# Side-chain changes in a nanobody against ribonuclease VapC

The nanobody covers a largely helical surface of ribonuclease VapC. Small and hydrophobic residues line one helix, with an arginine toward one end and an aspartate toward the other, and a nearby strand extends the patch.

Target sequence: MTRSPAVPGGTLVLDSEGLAKAVLRDRTVTGWLALARADDLRVITSAATLVEVVHPRINRPALEWTLSRLVVEPVTEPIARHAAALLADAGLHGHKNAIDAMLGATALAAHGPVTVLTSDPDDLTALCGGRVTVIKV

Starting nanobody: QLQLVESGGGLVQAGGSLRLSCTASGRTDLEGWFRQGPGKEREFVALIFVDSGSTYYADSVKGRFTISRDNAKNTLYLQMNSLKSEDTAVYYCAAIVDFDPFRPTIVYWGKGTRVTVSS

The two are predicted to dock like this:
Amino acid sequence: MTRSPAVPGGTLVLDSEGLAKAVLRDRTVTGWLALARADDLRVITSAATLVEVVHPRINRPALEWTLSRLVVEPVTEPIARHAAALLADAGLHGHKNAIDAMLGATALAAHGPVTVLTSDPDDLTALCGGRVTVIKV
Amino acid sequence: QLQLVESGGGLVQAGGSLRLSCTASGRTDLEGWFRQGPGKEREFVALIFVDSGSTYYADSVKGRFTISRDNAKNTLYLQMNSLKSEDTAVYYCAAIVDFDPFRPTIVYWGKGTRVTVSS
């Protein structure tokens, strides 16, 4: 075989802002998704992230199209326990931090290398300890 | 049909610098560098959106690597400074000519250029 270098591996993760921007067809996020699809990266988000992104005025057809092209990972008890540990270790509190922590735990459990698209790279970096690549979108 | 040709790889001592080049045969909208180290999966290194000039880097290379373009030569660069042994890899340039998240996208890849960082 002569065209692609190696079979790619790894995971692209969308947090709340990344997912919201995907639904809105933000050019930066769209470019990342195009690369991930063509490189056969797994694209995921957390089920908890949907709670923050989905609202009554959202463009439902765009949302459903976007979700059909990625995997929504469940927040299992192991993920929830890991998220709680991440919050405790980072000294973070509050409802917004809980959703970020569940995403962080999901990202840390994913097949690496992991890249996370986020609006707040500082919070994700604090939670994940630099174990993932964090890209501000 | 788009062709990408990398150059600039080689052997360098830790702490040294190299500049990789990638010349594209036509227009592109999004370009980037990826690398695959020995026994590792390919990973993202740096990305540039051609129209806006926006750039993005993997955390492992931020502050040490700089992606840029010479639009007149249609050439993508990766300036790599403060090289470490963990930067040893085959480096690939990649490009997308046109993209739509709701349609299949073709990514064009170069053949790669080897970078070896000795201690």
């Amino acid at each position: 075989m002569t065209r692609s270098p190696a079979v790619p591996g790894g995971t692209l993760v969308l947090d709340s802002e990344g997912l919201a921007k995907a639904v809105l067809r933000d050019r930066t996020v769209t470019g990342w998704l195009a690369l991930a699809r063509a490189d056969d990266l797994r694209v995921i988000t957390s089920a908890a992230t949907l709670v923050e992104v989905v609202h009554p005025r959202i463009n439902r057809p765009a949302l459903e199209w976007t979700l059909s092209r990625l995997v929504v990972e469940p927040v299992t008890e192991p993920i929830a326990r890991h998220a709680a540990a991440l919050l405790a270790d980072a000294g973070l509190h509050g409802h917004k931090n809980a959703i970020d922590a569940m995403l962080g735990a999901t990202a840390l459990a994913a097949h690496g290398p992991v890249t996370v698209l986020t609006s707040d790279p500082d919070d994700l970096t604090a939670l994940c300890g630099g174990r993932v690549t964090v890209i501000k979108v | 049909q788009l062709q990408l040709v990398e150059s600039g790889g080689g052997l360098v001592q830790a702490g040294g610098s190299l500049r990789l080049s990638c010349t594209a045969s036509g227009r592109t909208d999004l370009e980037g560098w990826f690398r695959q180290g020995p026994g590792k999966e390919r990973e993202f290194v740096a990305l540039i959106f051609v129209d806006s000039g926006s750039t993005y880097y993997a955390d492992s290379v931020k502050g040490r690597f700089t992606i840029s373009r010479d639009n007149a030569k249609n050439t993508l660069y990766l300036q790599m400074n403060s090289l470490k042994s963990e930067d040893t890899a085959v480096y690939y340039c990649a490009a997308i000519v046109d993209f739509d998240p709701f349609r299949p996208t073709i990514v064009y890849w170069g053949k790669g250029t080897r970078v070896t960082v000795s201690s």

Nothing here is measured: all structures and effects on binding are computed predictions. Residues are numbered sequentially along each chain and belong to the nanobody unless assigned to the target. Each round compares a variant with the parent, the best design up to that point.

## Round 1: Ile96Trp/Pro101Trp

Tryptophans replace Ile96, which rests on target Leu35, and Pro101, which meets target Thr30. The pair is computed to be strongly unfavorable. No reliable binding pose emerges, perhaps because the bulky indole rings cannot fit against the helix.

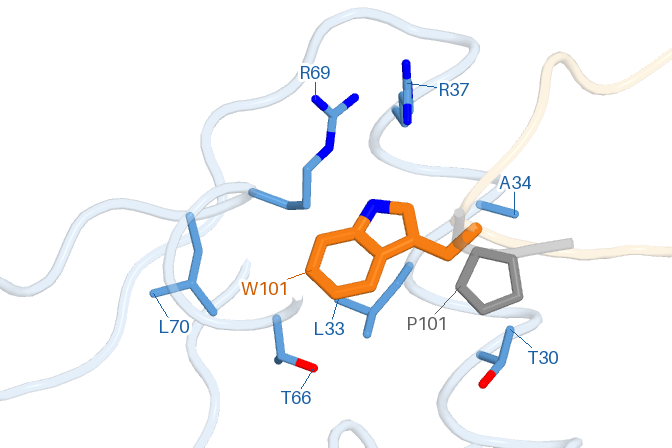
Pro101Trp near target Thr30, Leu33 and Ala34, with the old side chain gray, the new one orange and target residues blue. In every panel, a dashed line is a polar contact in that particular model; some don't hold up in repeat predictions, and the text doesn't count them.

## Round 2: Phe49Leu/Phe102His

Phe49, lying over target Thr28 and Gly31, becomes leucine, while Phe102, against target Arg25 and Trp65, becomes histidine. The computed effect is strongly unfavorable, and the nanobody's placement is uncertain. Glycine leaves helix backbone exposed, which a flat ring may cover better than leucine does.

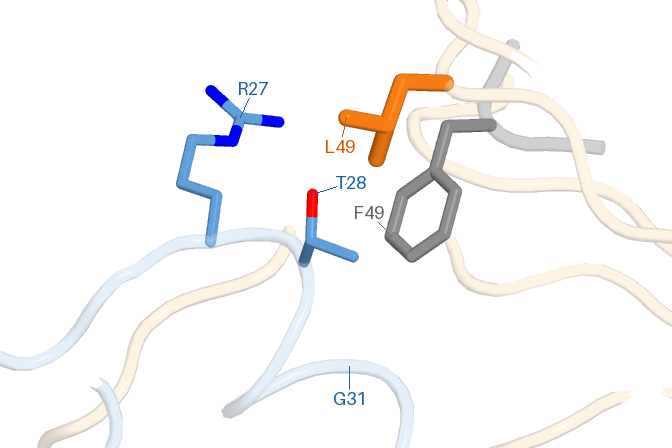
Phe49Leu beside target Arg27, Thr28 and Gly31.

## Round 3: Tyr56Trp/Phe102Tyr

Both changes enlarge aromatic residues. Tyr56 sits among target Thr28, Trp32 and Ile135, and Phe102 touches target Arg25 and Trp65. Together they are computed to be highly unfavorable. Crowding is a possible cause, but there is no dependable pose in which to check it.

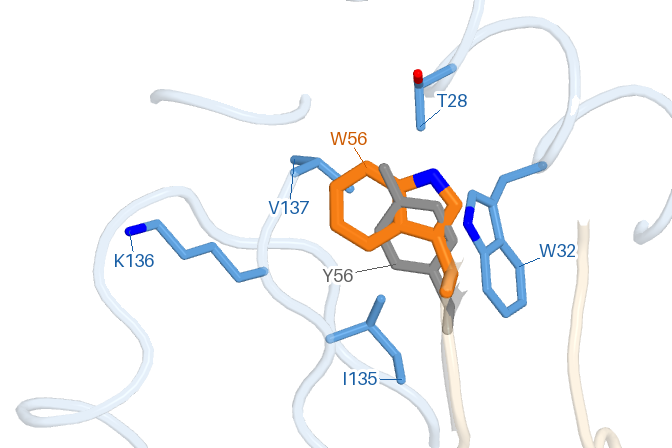
Tyr56Trp among target Thr28, Trp32 and Ile135.

## Round 4: Ser54Asp/Pro101Leu

Aspartate replaces Ser54, which has no steady target contact, and leucine replaces Pro101 at target Thr30. This variant is computed to be favorable and becomes the parent.

Leu101 reaches target Leu33, while Asp54 remains without a steady partner. Burying leucine against leucine is a plausible source of the gain, and removing proline may also let the loop adjust. A contribution from Asp54 cannot be excluded.

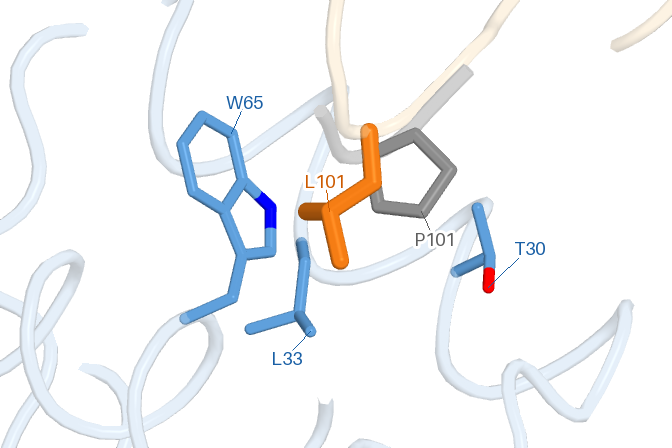
Pro101Leu with target Thr30, Leu33 and Trp65.

## Round 5: Tyr56Glu/Tyr108Trp

Glutamate takes the place of Tyr56 against target Thr28, Trp32 and Ile135, and tryptophan replaces Tyr108, which has no lasting target contact. The result is computed to be strongly unfavorable, with no convincing pose. A carboxylate is costly to remove from water and probably suits this largely nonpolar patch poorly.

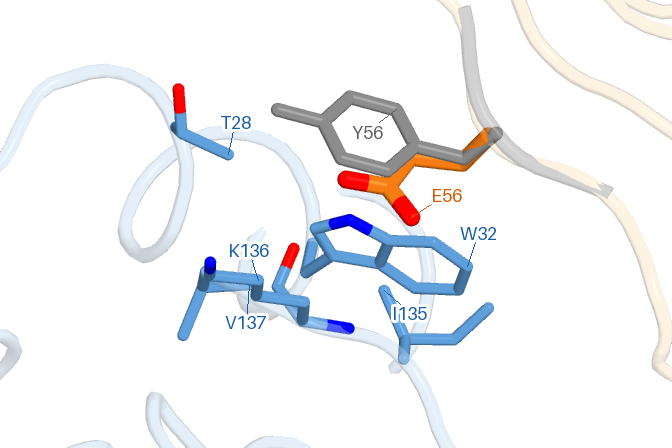
Tyr56Glu laid onto the parent's pose, near target Thr28, Trp32 and Ile135.

## Round 6: Leu30Asn/Ile106Thr

Polar residues replace Leu30, which touches target Gly31, and Ile106, which has no regular partner on the target. These changes are computed to be very unfavorable. The complex is no longer well defined, and the parent's sparse contacts here do not explain why.

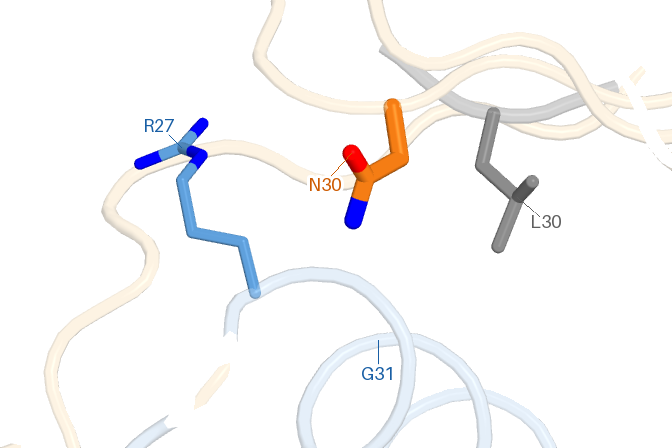
Leu30Asn near target Arg27 and Gly31.

## Round 7: Asp54Tyr/Ile106Gln

Asp54 becomes tyrosine and Ile106 glutamine; neither original residue consistently touches the target. The computed outcome is strongly unfavorable, leaving no trustworthy pose. Direct contacts offer no explanation, though the nanobody's own loops may be disturbed.

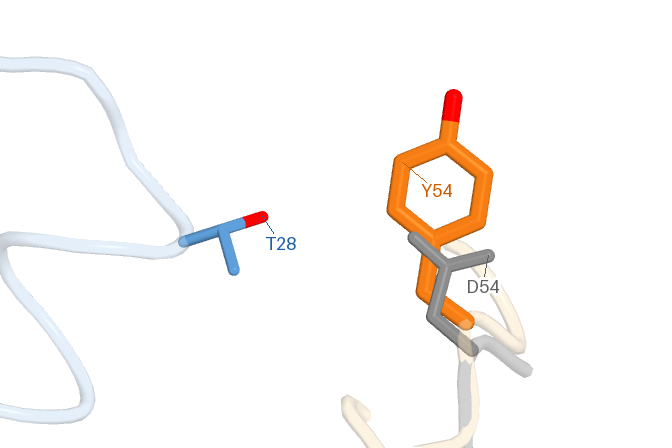
Asp54Tyr near target Thr28.

## Round 8: Tyr56Lys/Leu101Trp

Lysine replaces Tyr56 at target Thr28, Trp32 and Ile135, and tryptophan replaces Leu101 at target Leu33. The combination is computed to be highly unfavorable, and the nanobody cannot be placed reliably. Charge on a nonpolar patch, excess bulk at 101, or both could be responsible.

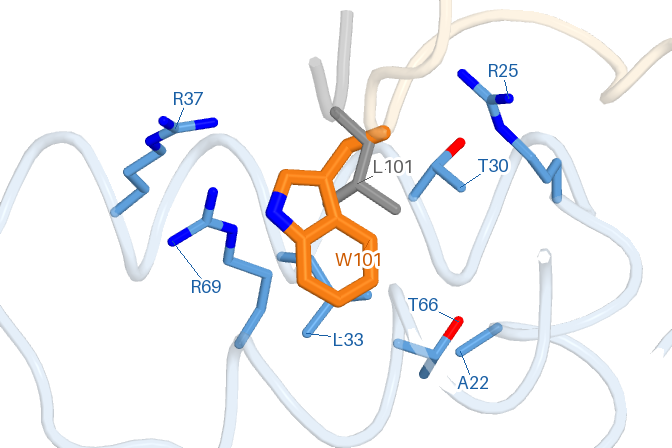
Leu101Trp near target Arg25, Thr30 and Leu33.

## Round 9: Phe99Arg/Phe102Leu

Phe99, spread across target Arg27, Thr30, Gly31 and Ala34, becomes arginine. Phe102, on target Arg25 and Trp65, becomes leucine. The variant is computed to be strongly unfavorable.

Arg99 keeps contact only with target Arg27, bringing like charges together, and Leu102 just grazes target Arg25. Repulsion and lost coverage of the helix likely outweigh a new hydrogen bond from Thr105 to target Arg37.

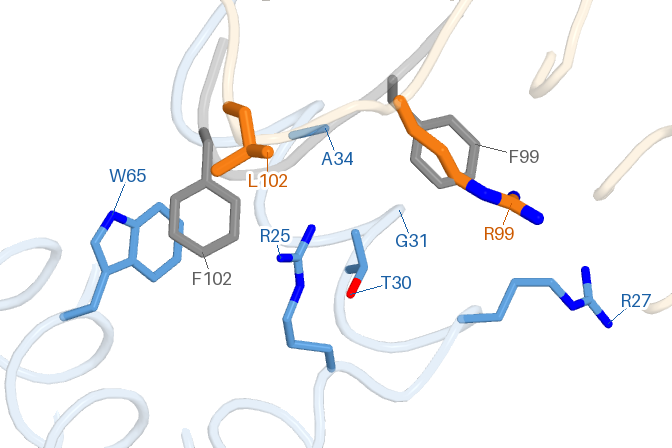
Phe99Arg/Phe102Leu with target Arg25, Arg27, Thr30 and Trp65.

## Round 10: Thr105Leu/Ile106Tyr

Leucine replaces Thr105, which lies against target Ala34, and tyrosine replaces Ile106, which lacks a steady target contact. This pair is computed to be unfavorable. Leu105 touches both Ala34 and Arg37 of the target, while Tyr106 finds no partner. The added contact brings no net gain, and the cause of the decline is unclear.

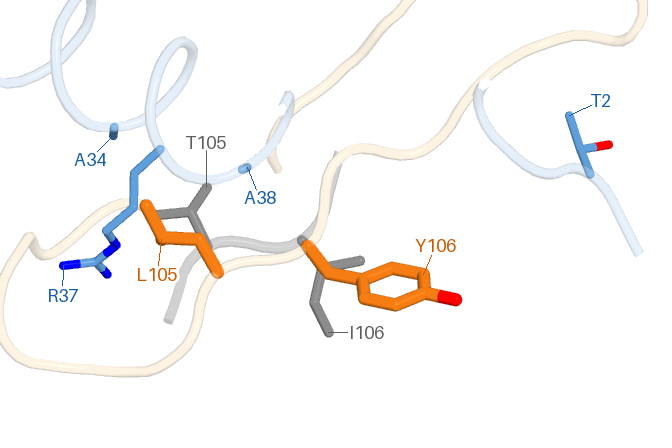
Thr105Leu/Ile106Tyr near target Ala34, Arg37 and Ala38.

## Round 11: Phe99Asp/Val107Asn

Aspartate replaces Phe99, which covers the target helix from Arg27 to Ala34, and asparagine replaces Val107 at target Ala38. The effect is computed to be very unfavorable, with no settled pose. Small polar groups probably cannot stand in for the lost hydrophobic packing, even with a positive target residue near 99.

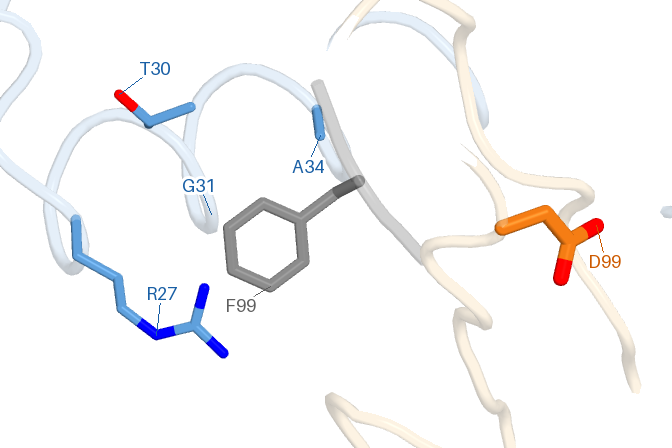
Phe99Asp laid onto the parent's pose, beside target Arg27, Thr30, Gly31 and Ala34.

## Round 12: Tyr56Trp/Phe102Gln

Tyr56, on target Thr28, Trp32 and Ile135, becomes tryptophan, and Phe102, on target Arg25 and Trp65, becomes glutamine. The computed result is strongly unfavorable.

Trp56 keeps the same partners, and both Gln102 and Leu101 touch target Trp65. Elsewhere, Arg42 loses its salt bridge to target Asp39, suggesting that the new side chains are accommodated by a costly shift of the nanobody.

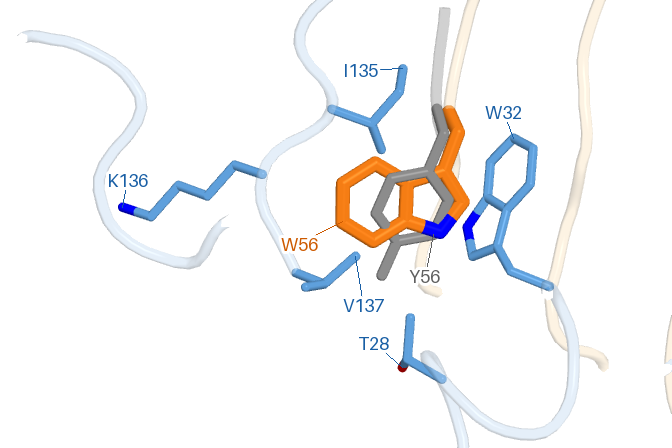
Tyr56Trp with target Thr28, Trp32 and Ile135.

## Round 13: Phe102Gly/Val107Leu

Glycine removes the Phe102 ring from target Arg25 and Trp65, while leucine lengthens the side chain of Val107 at target Ala38. The pair is computed to be strongly favorable and is carried forward.

Leu107 spans target Leu35, Ala38 and Asp39. Gly102 makes no steady contact, Leu30 loses its packing on target Gly31, and Leu101 leaves target Leu33. The longer reach at 107 may fill space that valine leaves open, and glycine may relax the loop, but their shares cannot be separated. Evidently a design can improve while giving up contacts.

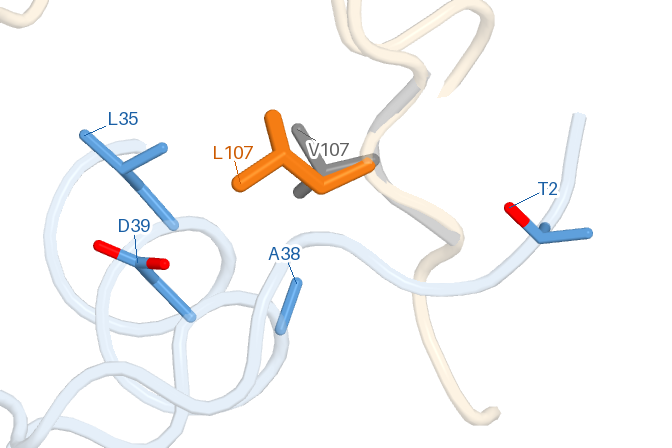
Val107Leu against target Leu35, Ala38 and Asp39.

## Round 14: Tyr56Phe/Phe99Trp

Tyr56 loses its hydroxyl beside target Thr28, Trp32 and Ile135, and Phe99 grows to tryptophan over target Arg27, Thr30, Gly31 and Ala34. Computed to be favorable, this variant is the next parent.

Both rings retain their partners, and Trp99 adds a hydrogen bond to target Thr30. Asp98 takes over from Asp51 in the salt bridge to target Arg27, and Leu101 gains contact with target Leu33 and Ala34. The indole may help by combining a flat face with a hydrogen-bond donor, although Phe56 may also suit its nonpolar surroundings better.

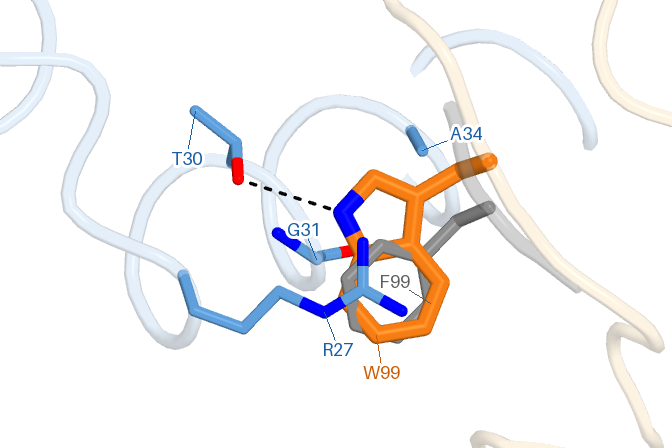
Phe99Trp over target Arg27, Thr30, Gly31 and Ala34.

## Round 15: Leu101Asn/Thr105Trp

Leu101, now nestled among target Thr30, Leu33, Ala34 and Trp65, becomes asparagine. Thr105, on target Ala34 and Ala38, becomes tryptophan. The changes are computed to be highly unfavorable.

Asn101 has no lasting target contact, and Trp105 lies on target Thr30 and Ala34. Hydrogen bonds from Trp99 to target Thr30 and from the Asp59 backbone to target Thr133 disappear, although Asp51 regains target Arg27 and Ile96 meets target Ala34. Lost leucine packing and displacement by the large ring may both contribute.

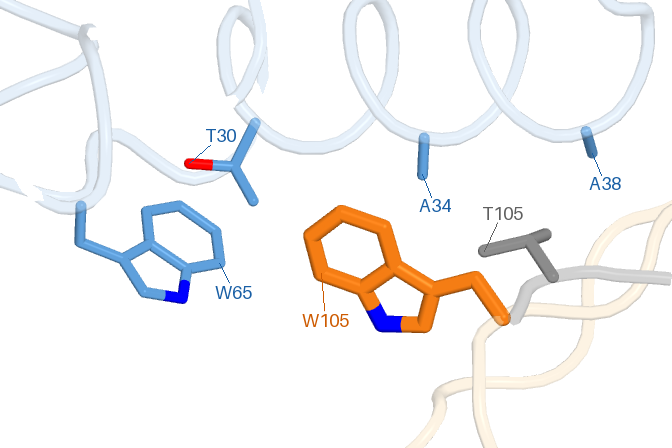
Thr105Trp near target Thr30, Ala34, Ala38 and Trp65.

## Round 16: Leu30His/Phe49Glu

Histidine replaces Leu30, which only brushes target Gly31 and Leu35, and glutamate replaces Phe49 on target Thr28, Gly31 and Trp32. The outcome is computed to be strongly unfavorable, and no clear pose remains. Trading a central ring for a charge seems the likelier cause.

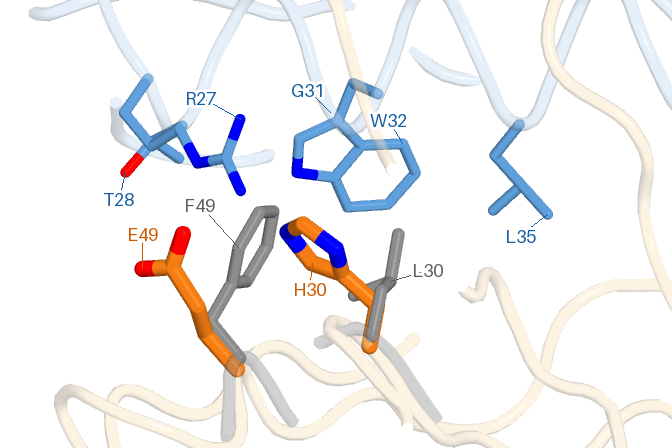
Leu30His/Phe49Glu laid onto the parent's pose, near target Thr28, Gly31, Trp32 and Leu35.

## Round 17: Leu47Tyr/Phe49Val

Leu47, against target Trp32 and Leu35, grows to tyrosine, while Phe49, over target Thr28, Gly31 and Trp32, shrinks to valine. This redistribution of bulk is computed to be very unfavorable. With the pose uncertain, crowding at 47 and a gap at 49 are only possibilities.

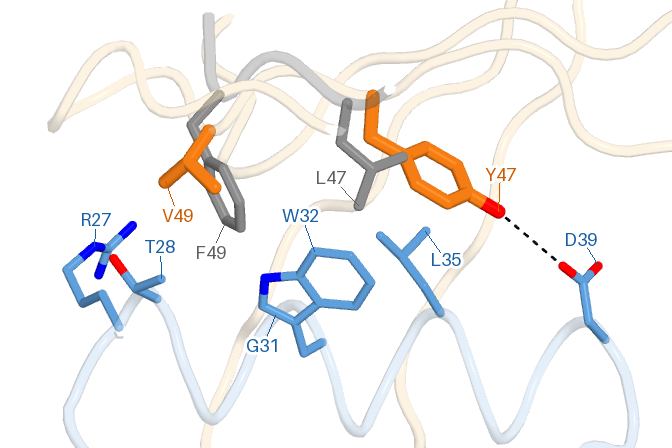
Leu47Tyr/Phe49Val beside target Thr28, Gly31, Trp32 and Leu35.

## Round 18: Phe56Tyr/Trp99Gln

Phe56 returns to tyrosine at target Thr28, Trp32 and Ile135. Glutamine replaces Trp99, which covers the helix and hydrogen-bonds to target Thr30. The variant is computed to be strongly unfavorable and has no reliable pose. Because earlier parents tolerate Tyr56, suspicion falls on Gln99, which can donate a hydrogen bond but lacks a broad ring.

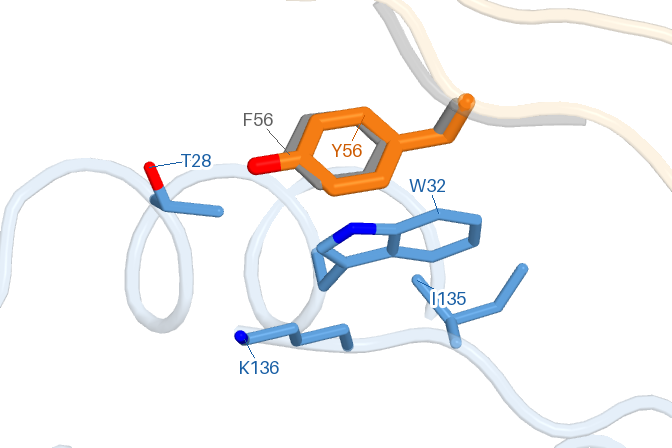
Phe56Tyr among target Thr28, Trp32 and Ile135.

## The resulting design

The best design is the round 14 variant, Ser54Asp/Tyr56Phe/Phe99Trp/Pro101Leu/Phe102Gly/Val107Leu. Relative to the start, these changes are computed to be strongly favorable, and the interface is predicted with confidence.

Final sequence: QLQLVESGGGLVQAGGSLRLSCTASGRTDLEGWFRQGPGKEREFVALIFVDSGDTFYADSVKGRFTISRDNAKNTLYLQMNSLKSEDTAVYYCAAIVDWDLGRPTILYWGKGTRVTVSS

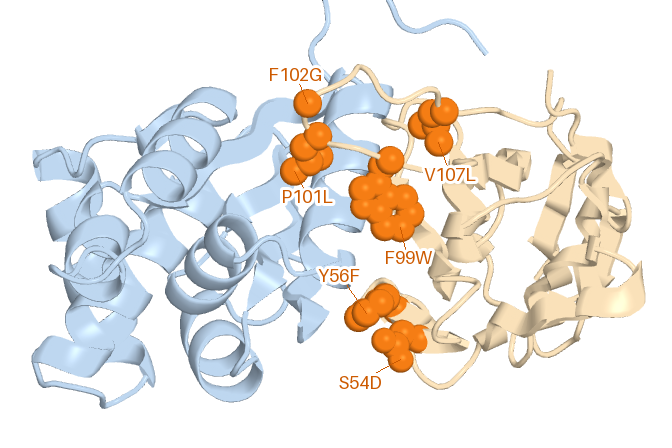
The whole complex, with the target pale blue, the nanobody pale orange and side chains that differ from the start as orange spheres.

## What this target wants from a binder

The predictions favor close hydrophobic coverage of the target helix. Flat rings at 49 and 99 lie over target Gly31, with Trp99 also hydrogen-bonding to target Thr30. Phe44, Leu47 and Phe56 gather around target Trp32. Leucines suit position 101, by target Leu33 and Trp65, and position 107, by target Leu35 and Ala38. Position 102 needs no side chain, at least alongside Leu107.

In the favored design, polar contacts ring this core. Asp29 and Asp98 pair with target Arg27, Arg42 pairs with target Asp39, and Asp59 and Lys62 hydrogen-bond to the backbone of target Val134.

Because every change comes paired with another, preferences at single positions remain inferences. With that limit, the predictions argue against charge at 49, 56 or 99, smaller aliphatic residues at 49, tryptophan at 56, 101 or 105, and asparagine at 101 or 107. They also favor keeping Ile106, even though it makes no steady contact with the target.